Designing a minibinder against a DUF4160 protein

How can a small protein cover a patch of nonpolar side chains while accommodating the long, charged ones around it? That is the problem posed by this site on a DUF4160 domain-containing protein from Gammaproteobacteria. The structures and outcomes described here come from a prediction model, not from measurement, and real binding may differ.

Target sequence: MPTVLRLDGYKFFFYSDEGDPREPPHIHVFKAGAEAKFWLVPEVQLARNDGFDAKSLRNITTLVVKHRKTLEEAWYDYFA

Starting binder, 69 residues: SQHQSFDPDLTADTLRERLRVAQNVERVFIDDMRRRGGSRRNRRITRDFRREFNGFYQDIRRAIREREQ

The binder meets the target mainly with two helices. On the first, Val21, Val25 and Val28 together cover the target's Val44, Leu46, Leu57, Thr61 and Val65. On the second, Phe49, Phe53 and Phe56 lie along the target's Ala54, Leu57 and Arg58, while Glu52 and Asp59 form salt bridges with that arginine. Each variant is compared with the parent, the best design so far. Mutations are always in the binder.

1. What does Phe53Glu do on the second helix? Result: the variant underperforms in silico. The phenylalanine lies against the target's Ala54, Leu57 and Arg58, whereas glutamate keeps only a salt bridge to Arg58. The binder shifts, and its Val21 leaves the target's Thr61 and Val65. An added charge pair apparently cannot make up for the lost nonpolar cover.

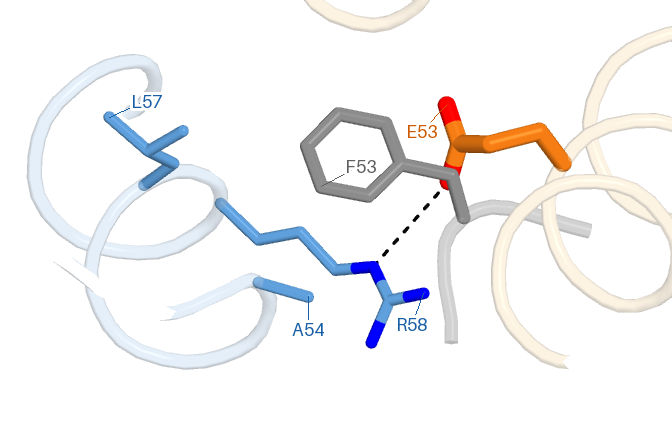
Phe53Glu beside target Ala54, Leu57 and Arg58, with the old side chain in gray, the new one in orange and target residues in blue. Each close-up shows one of several predicted models, with close polar atoms joined by dashes; the description keeps to bonds found in a majority of the models.

2. How does Phe56Gly fare, one helical turn along? Result: a large predicted loss. The parent's ring rests on the target's Arg58, whose long side chain offers both a hydrocarbon stem and a flat charged tip. Glycine has nothing to cover it with, and the model cannot place the binder reliably.

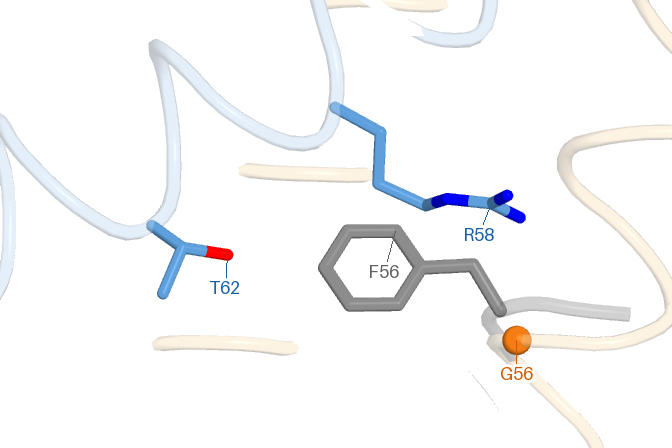
Phe56Gly with target Arg58 and Thr62.

3. What about Phe56His? Result: this variant underperforms by a wide margin in silico, again with no dependable placement. Histidine keeps a ring, but a smaller, more polar one, which may be a poorer partner for the target's Arg58.

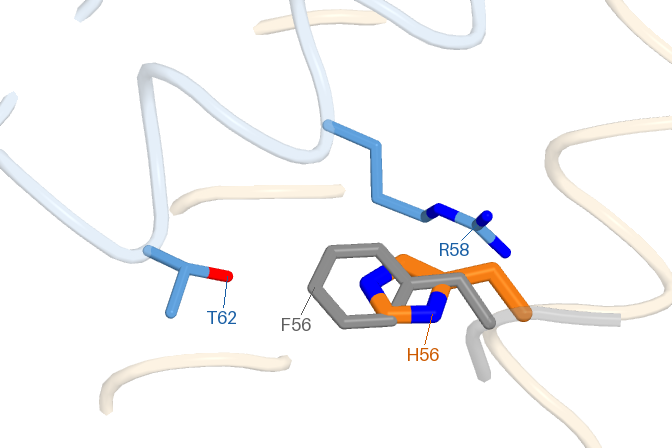
Phe56His near target Arg58 and Thr62.

4. How does Phe56Asp compare? Result: a predicted loss. Aspartate still touches the target's Arg58 and adds a salt bridge, but the binder's Phe53 loses target Ala54 and its Val21 loses target Thr61. Opposite charge seems an incomplete substitute for the phenyl ring.

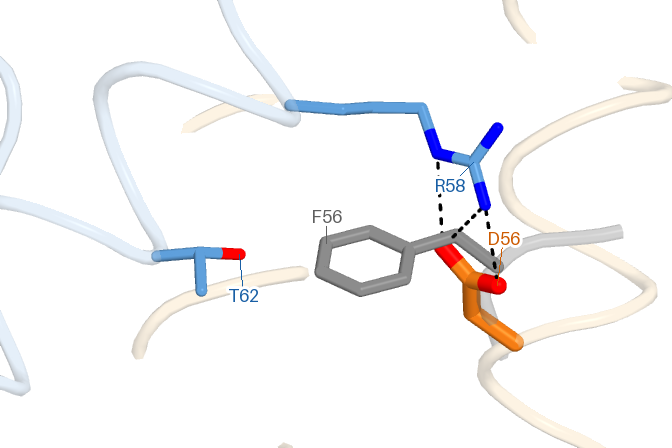
Phe56Asp alongside target Arg58 and Thr62.

5. What follows from Phe56Tyr, which adds a hydroxyl? Result: in silico, it underperforms the parent. The ring stays on the target's Arg58 and gains a hydrogen bond to Thr62, but the binder's Gln4 and Asp59 both lose their polar links to Arg58. The new bond may come at the expense of the arrangement around the arginine.

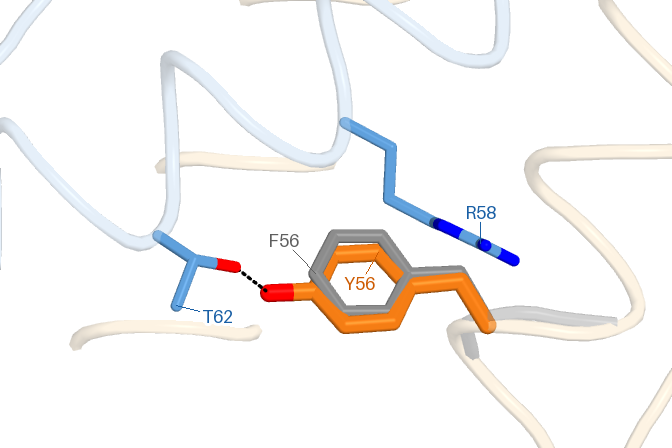
Phe56Tyr next to target Arg58 and Thr62.

6. What happens with Ala63Gly, late in the second helix? Result: a large predicted gain, and this variant becomes the parent. Neither residue makes steady contact with the target. Elsewhere, the binder's Val25 reaches target Phe38, while the links from binder Gln4 to target Arg58 and from binder Arg20 to target Glu43 drop out. Glycine's flexibility might let the helices settle differently, but the contacts do not explain a gain this large.

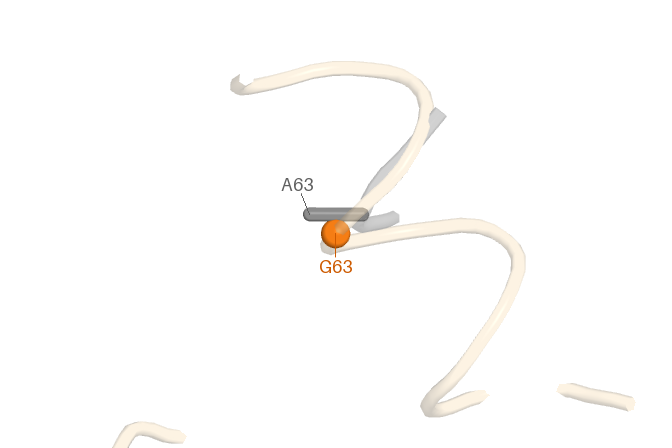
Ala63Gly, with no target residue close enough to be drawn.

7. How does the new parent respond to Phe53Leu? Result: the predicted loss is large, and the binder's position becomes uncertain. Leucine is nonpolar but smaller and not flat, so it may fail to span the target's Ala54, Leu57 and Arg58 as the ring does.

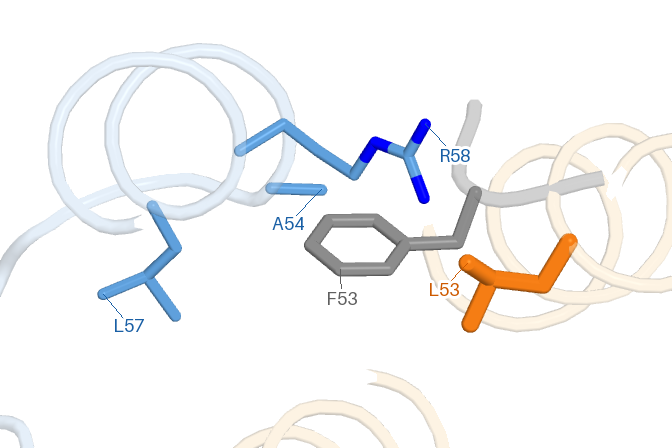
Phe53Leu facing target Ala54, Leu57 and Arg58.

8. What does Val21Ile change on the first helix? Result: it performs on a par with the parent in silico and is not kept. Isoleucine retains the target's Val44 and Val65 but not Thr61. The binder's Arg20 recovers its salt bridge to target Glu43, while its Val25 loses target Phe38. These and other exchanges appear to cancel.

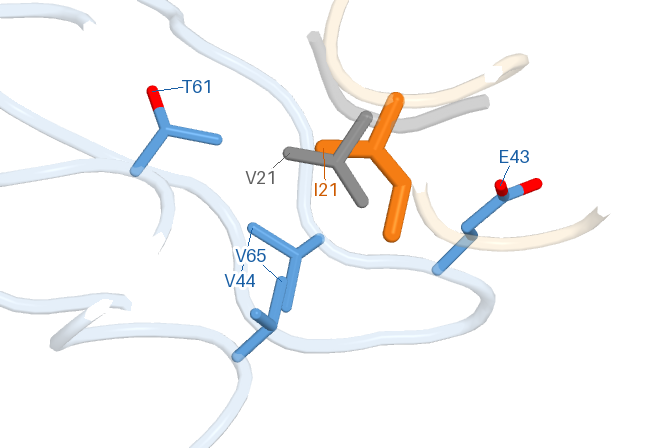
Val21Ile among target Glu43, Val44, Thr61 and Val65.

9. Where does Phe53Ile land? Result: far below the parent in silico, with no trustworthy model of the complex. The failure of both aliphatic replacements suggests that hydrophobicity alone is insufficient over the target's Ala54, Leu57 and Arg58. Why glutamate cost less, on the earlier parent, is unclear, though its salt bridge may have helped.

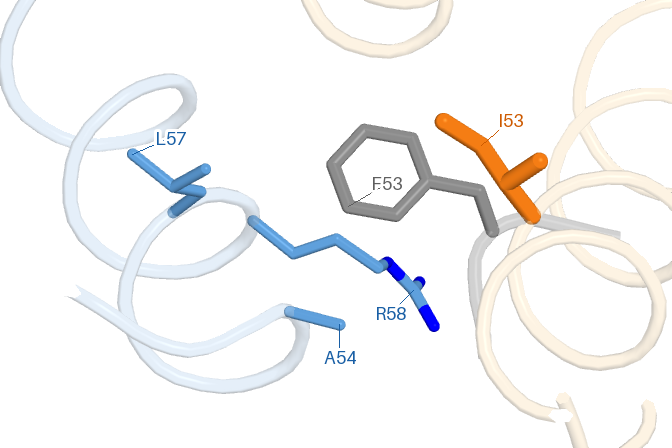
Phe53Ile opposite target Ala54, Leu57 and Arg58.

10. What is the effect of Arg18Ile on the first helix? Result: the variant outperforms the parent in silico and replaces it, carrying Gly63 along. In the parent, arginine touches the target's Thr62; isoleucine covers both Thr62 and Val65. A branched hydrocarbon plausibly suits their methyl groups, and it removes a positive charge near the target's Lys66. The binder's opening loop also engages, with Gln4 hydrogen bonding to target Arg58, Phe6 resting on Thr62 and Asp7 pairing with Lys66.

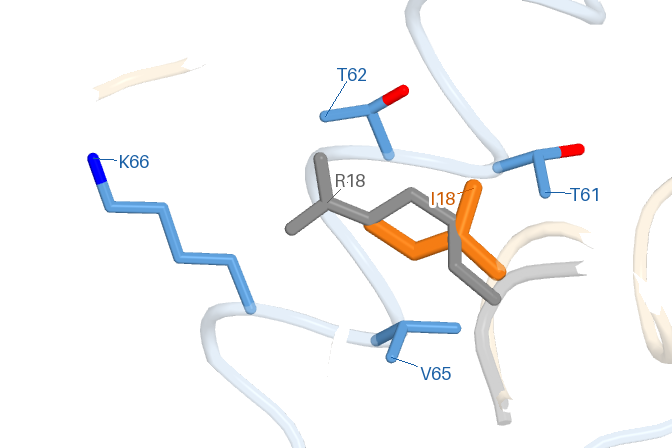
Arg18Ile with target Thr61, Thr62, Val65 and Lys66.

11. What comes of Gly38Arg, in the loop between the helices? Result: no appreciable predicted change, so the parent stays. Neither residue has a lasting contact with the target, and the added charge probably just faces solvent.

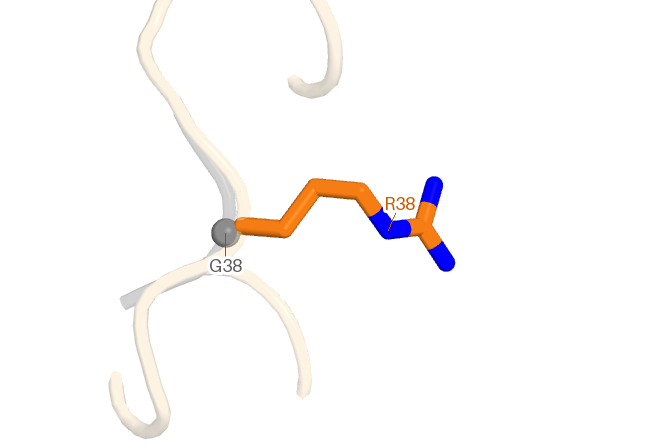
Gly38Arg, with no target residue near enough to show.

12. How does Asn24Tyr perform? Result: the variant is level with the parent in silico and is set aside. Asparagine lies against the target's Gln45 and hydrogen bonds to the backbone of Leu46, while tyrosine only grazes Glu43. Losing that backbone bond has little apparent cost, so it may not be essential.

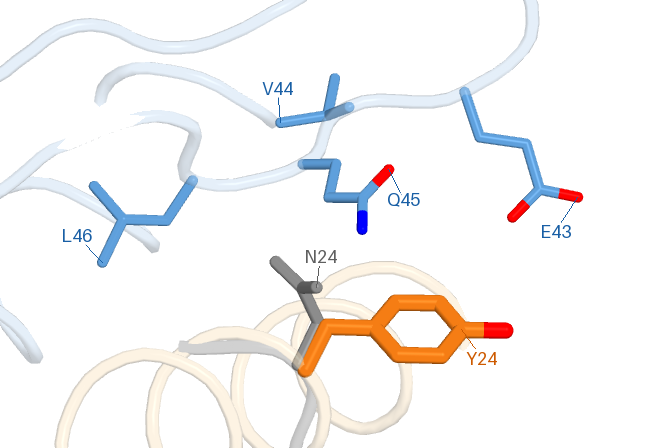
Asn24Tyr beside target Glu43, Val44, Gln45 and Leu46.

13. What does Ala22Lys bring? Result: neither a predicted gain nor a loss, and alanine stays. Both side chains merely brush the target's Thr61. Nonpolar contacts shuffle elsewhere, with the binder's Phe29 taking over from its Phe49 at target Leu57, to no evident net effect.

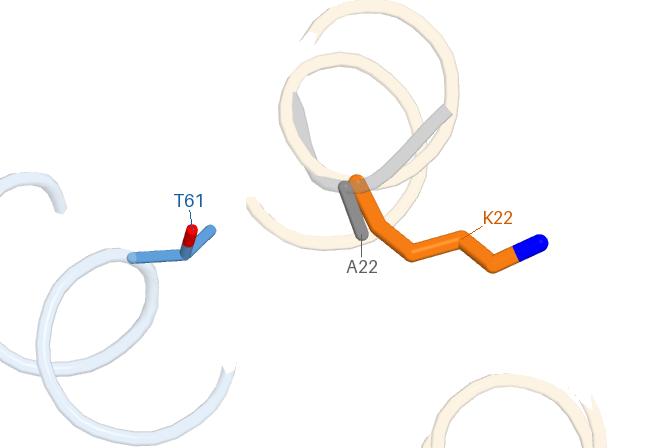
Ala22Lys near target Thr61.

14. And Asp32Phe, farther along the first helix? Result: a tie in silico, leaving the parent in place. Aspartate only skims the target's Asn49, and phenylalanine finds no steady partner. A nonpolar ring presumably needs a surface within reach to be useful.

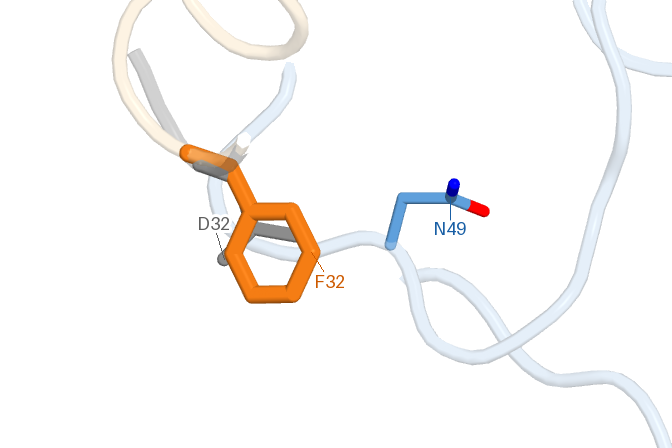
Asp32Phe with target Asn49.

15. How does Val28Tyr turn out? Result: the prediction is essentially unchanged, and valine is retained. Tyrosine keeps the contact with the target's Leu46, extends to Arg48 and Asn49, and hydrogen bonds to the Asn49 backbone. These additions may count for little because they lie at the rim, where water competes for polar groups.

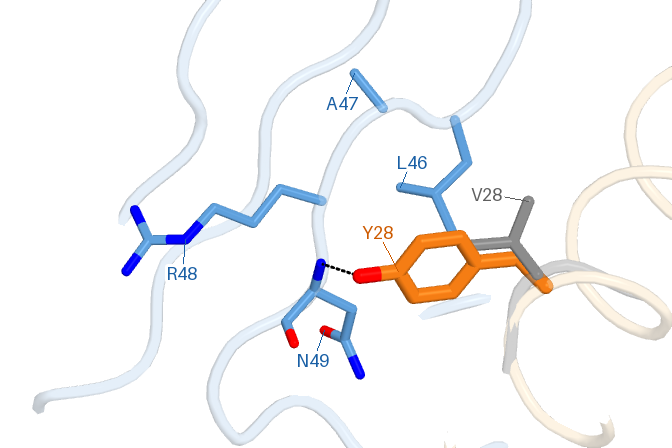
Val28Tyr along target Leu46, Ala47, Arg48 and Asn49.

16. What is the outcome of Glu17Asn? Result: it matches the parent in silico and is not adopted. Glutamate rests on the target's Val65 and forms a salt bridge with Arg68. The shorter, neutral asparagine loses the bridge and hardly reaches Val65, suggesting that this charge pair contributes little.

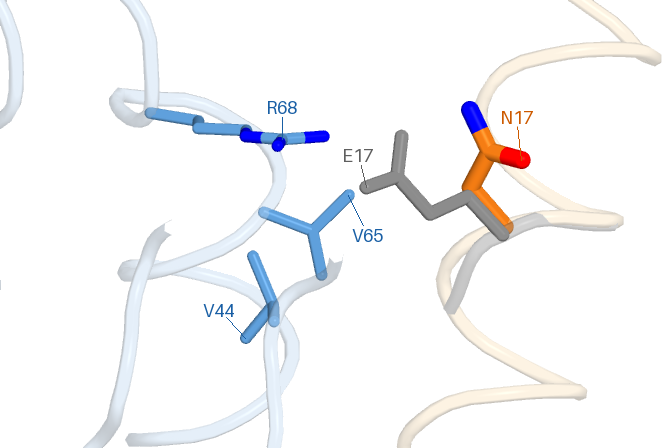
Glu17Asn close to target Val44, Val65 and Arg68.

17. What about Arg20Lys? Result: no clear predicted difference, so arginine remains. In the current parent, it lies against the target's Glu43, forms a salt bridge with it and hydrogen bonds to the Val44 backbone. Lysine keeps just the salt bridge, so arginine's other contacts seem dispensable.

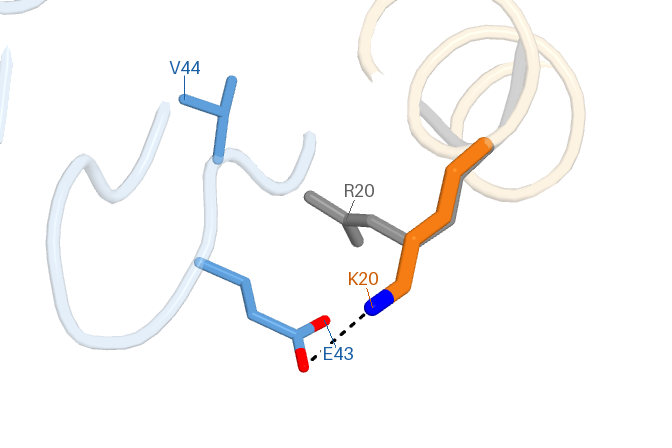
Arg20Lys beside target Glu43 and Val44.

18. How does Phe56Ile fare? Result: a predicted loss, and phenylalanine stays. Isoleucine still touches the target's Arg58, but the binder's Glu52 loses its salt bridge to target Lys55. Taken with the other replacements here, this suggests a preference for a broad, flat, wholly nonpolar ring, although the contacts do not explain why histidine does so much worse than aspartate.

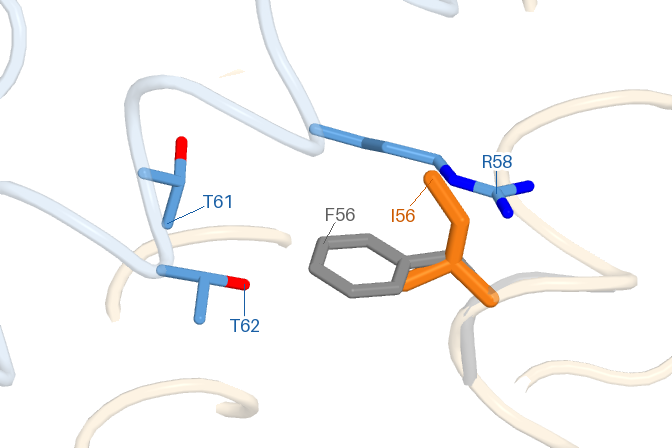
Phe56Ile with target Arg58, Thr61 and Thr62.

The best design is Arg18Ile + Ala63Gly. It outperforms the starting binder by a wide margin in silico, and its interface is modelled with confidence.

Final sequence: SQHQSFDPDLTADTLREILRVAQNVERVFIDDMRRRGGSRRNRRITRDFRREFNGFYQDIRRGIREREQ

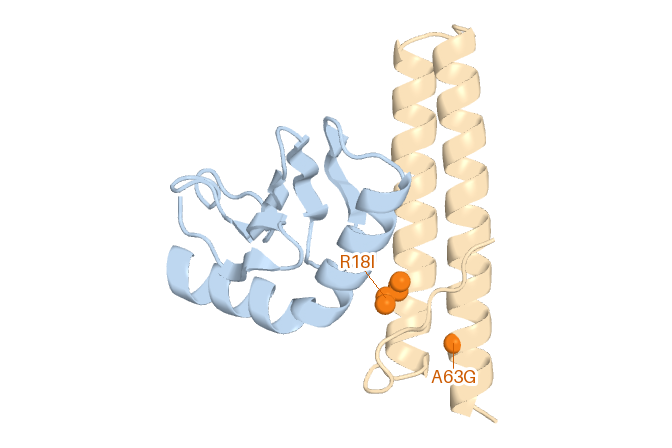
The final complex, with the target in pale blue, the binder in pale orange and the side chains that differ from the start as orange spheres.

What does this target want from a binder? The predictions favor phenylalanine at binder positions 53 and 56, covering the target's Ala54, Leu57 and Arg58. They also favor branched nonpolar side chains on the first helix: isoleucine at 18 against target Thr62 and Val65, and valine or isoleucine at 21 against Val44 and Val65. Glycine at 63 is strongly favored over alanine, though it has no steady target contact. The binder's Val25 and Phe49 extend the nonpolar surface, and its Glu52 and Asp59 pair with target Arg58, but these positions remain untested.

The changes to avoid, in the model, are trading either key phenylalanine for an acid or an aliphatic side chain, or putting glycine, histidine or even tyrosine at 56. Binder positions 17, 20, 22, 24, 28, 32 and 38 tolerate the replacements tried, with no predicted gain. The predictions favor a close nonpolar fit at the center of this site over extra contacts around its edge.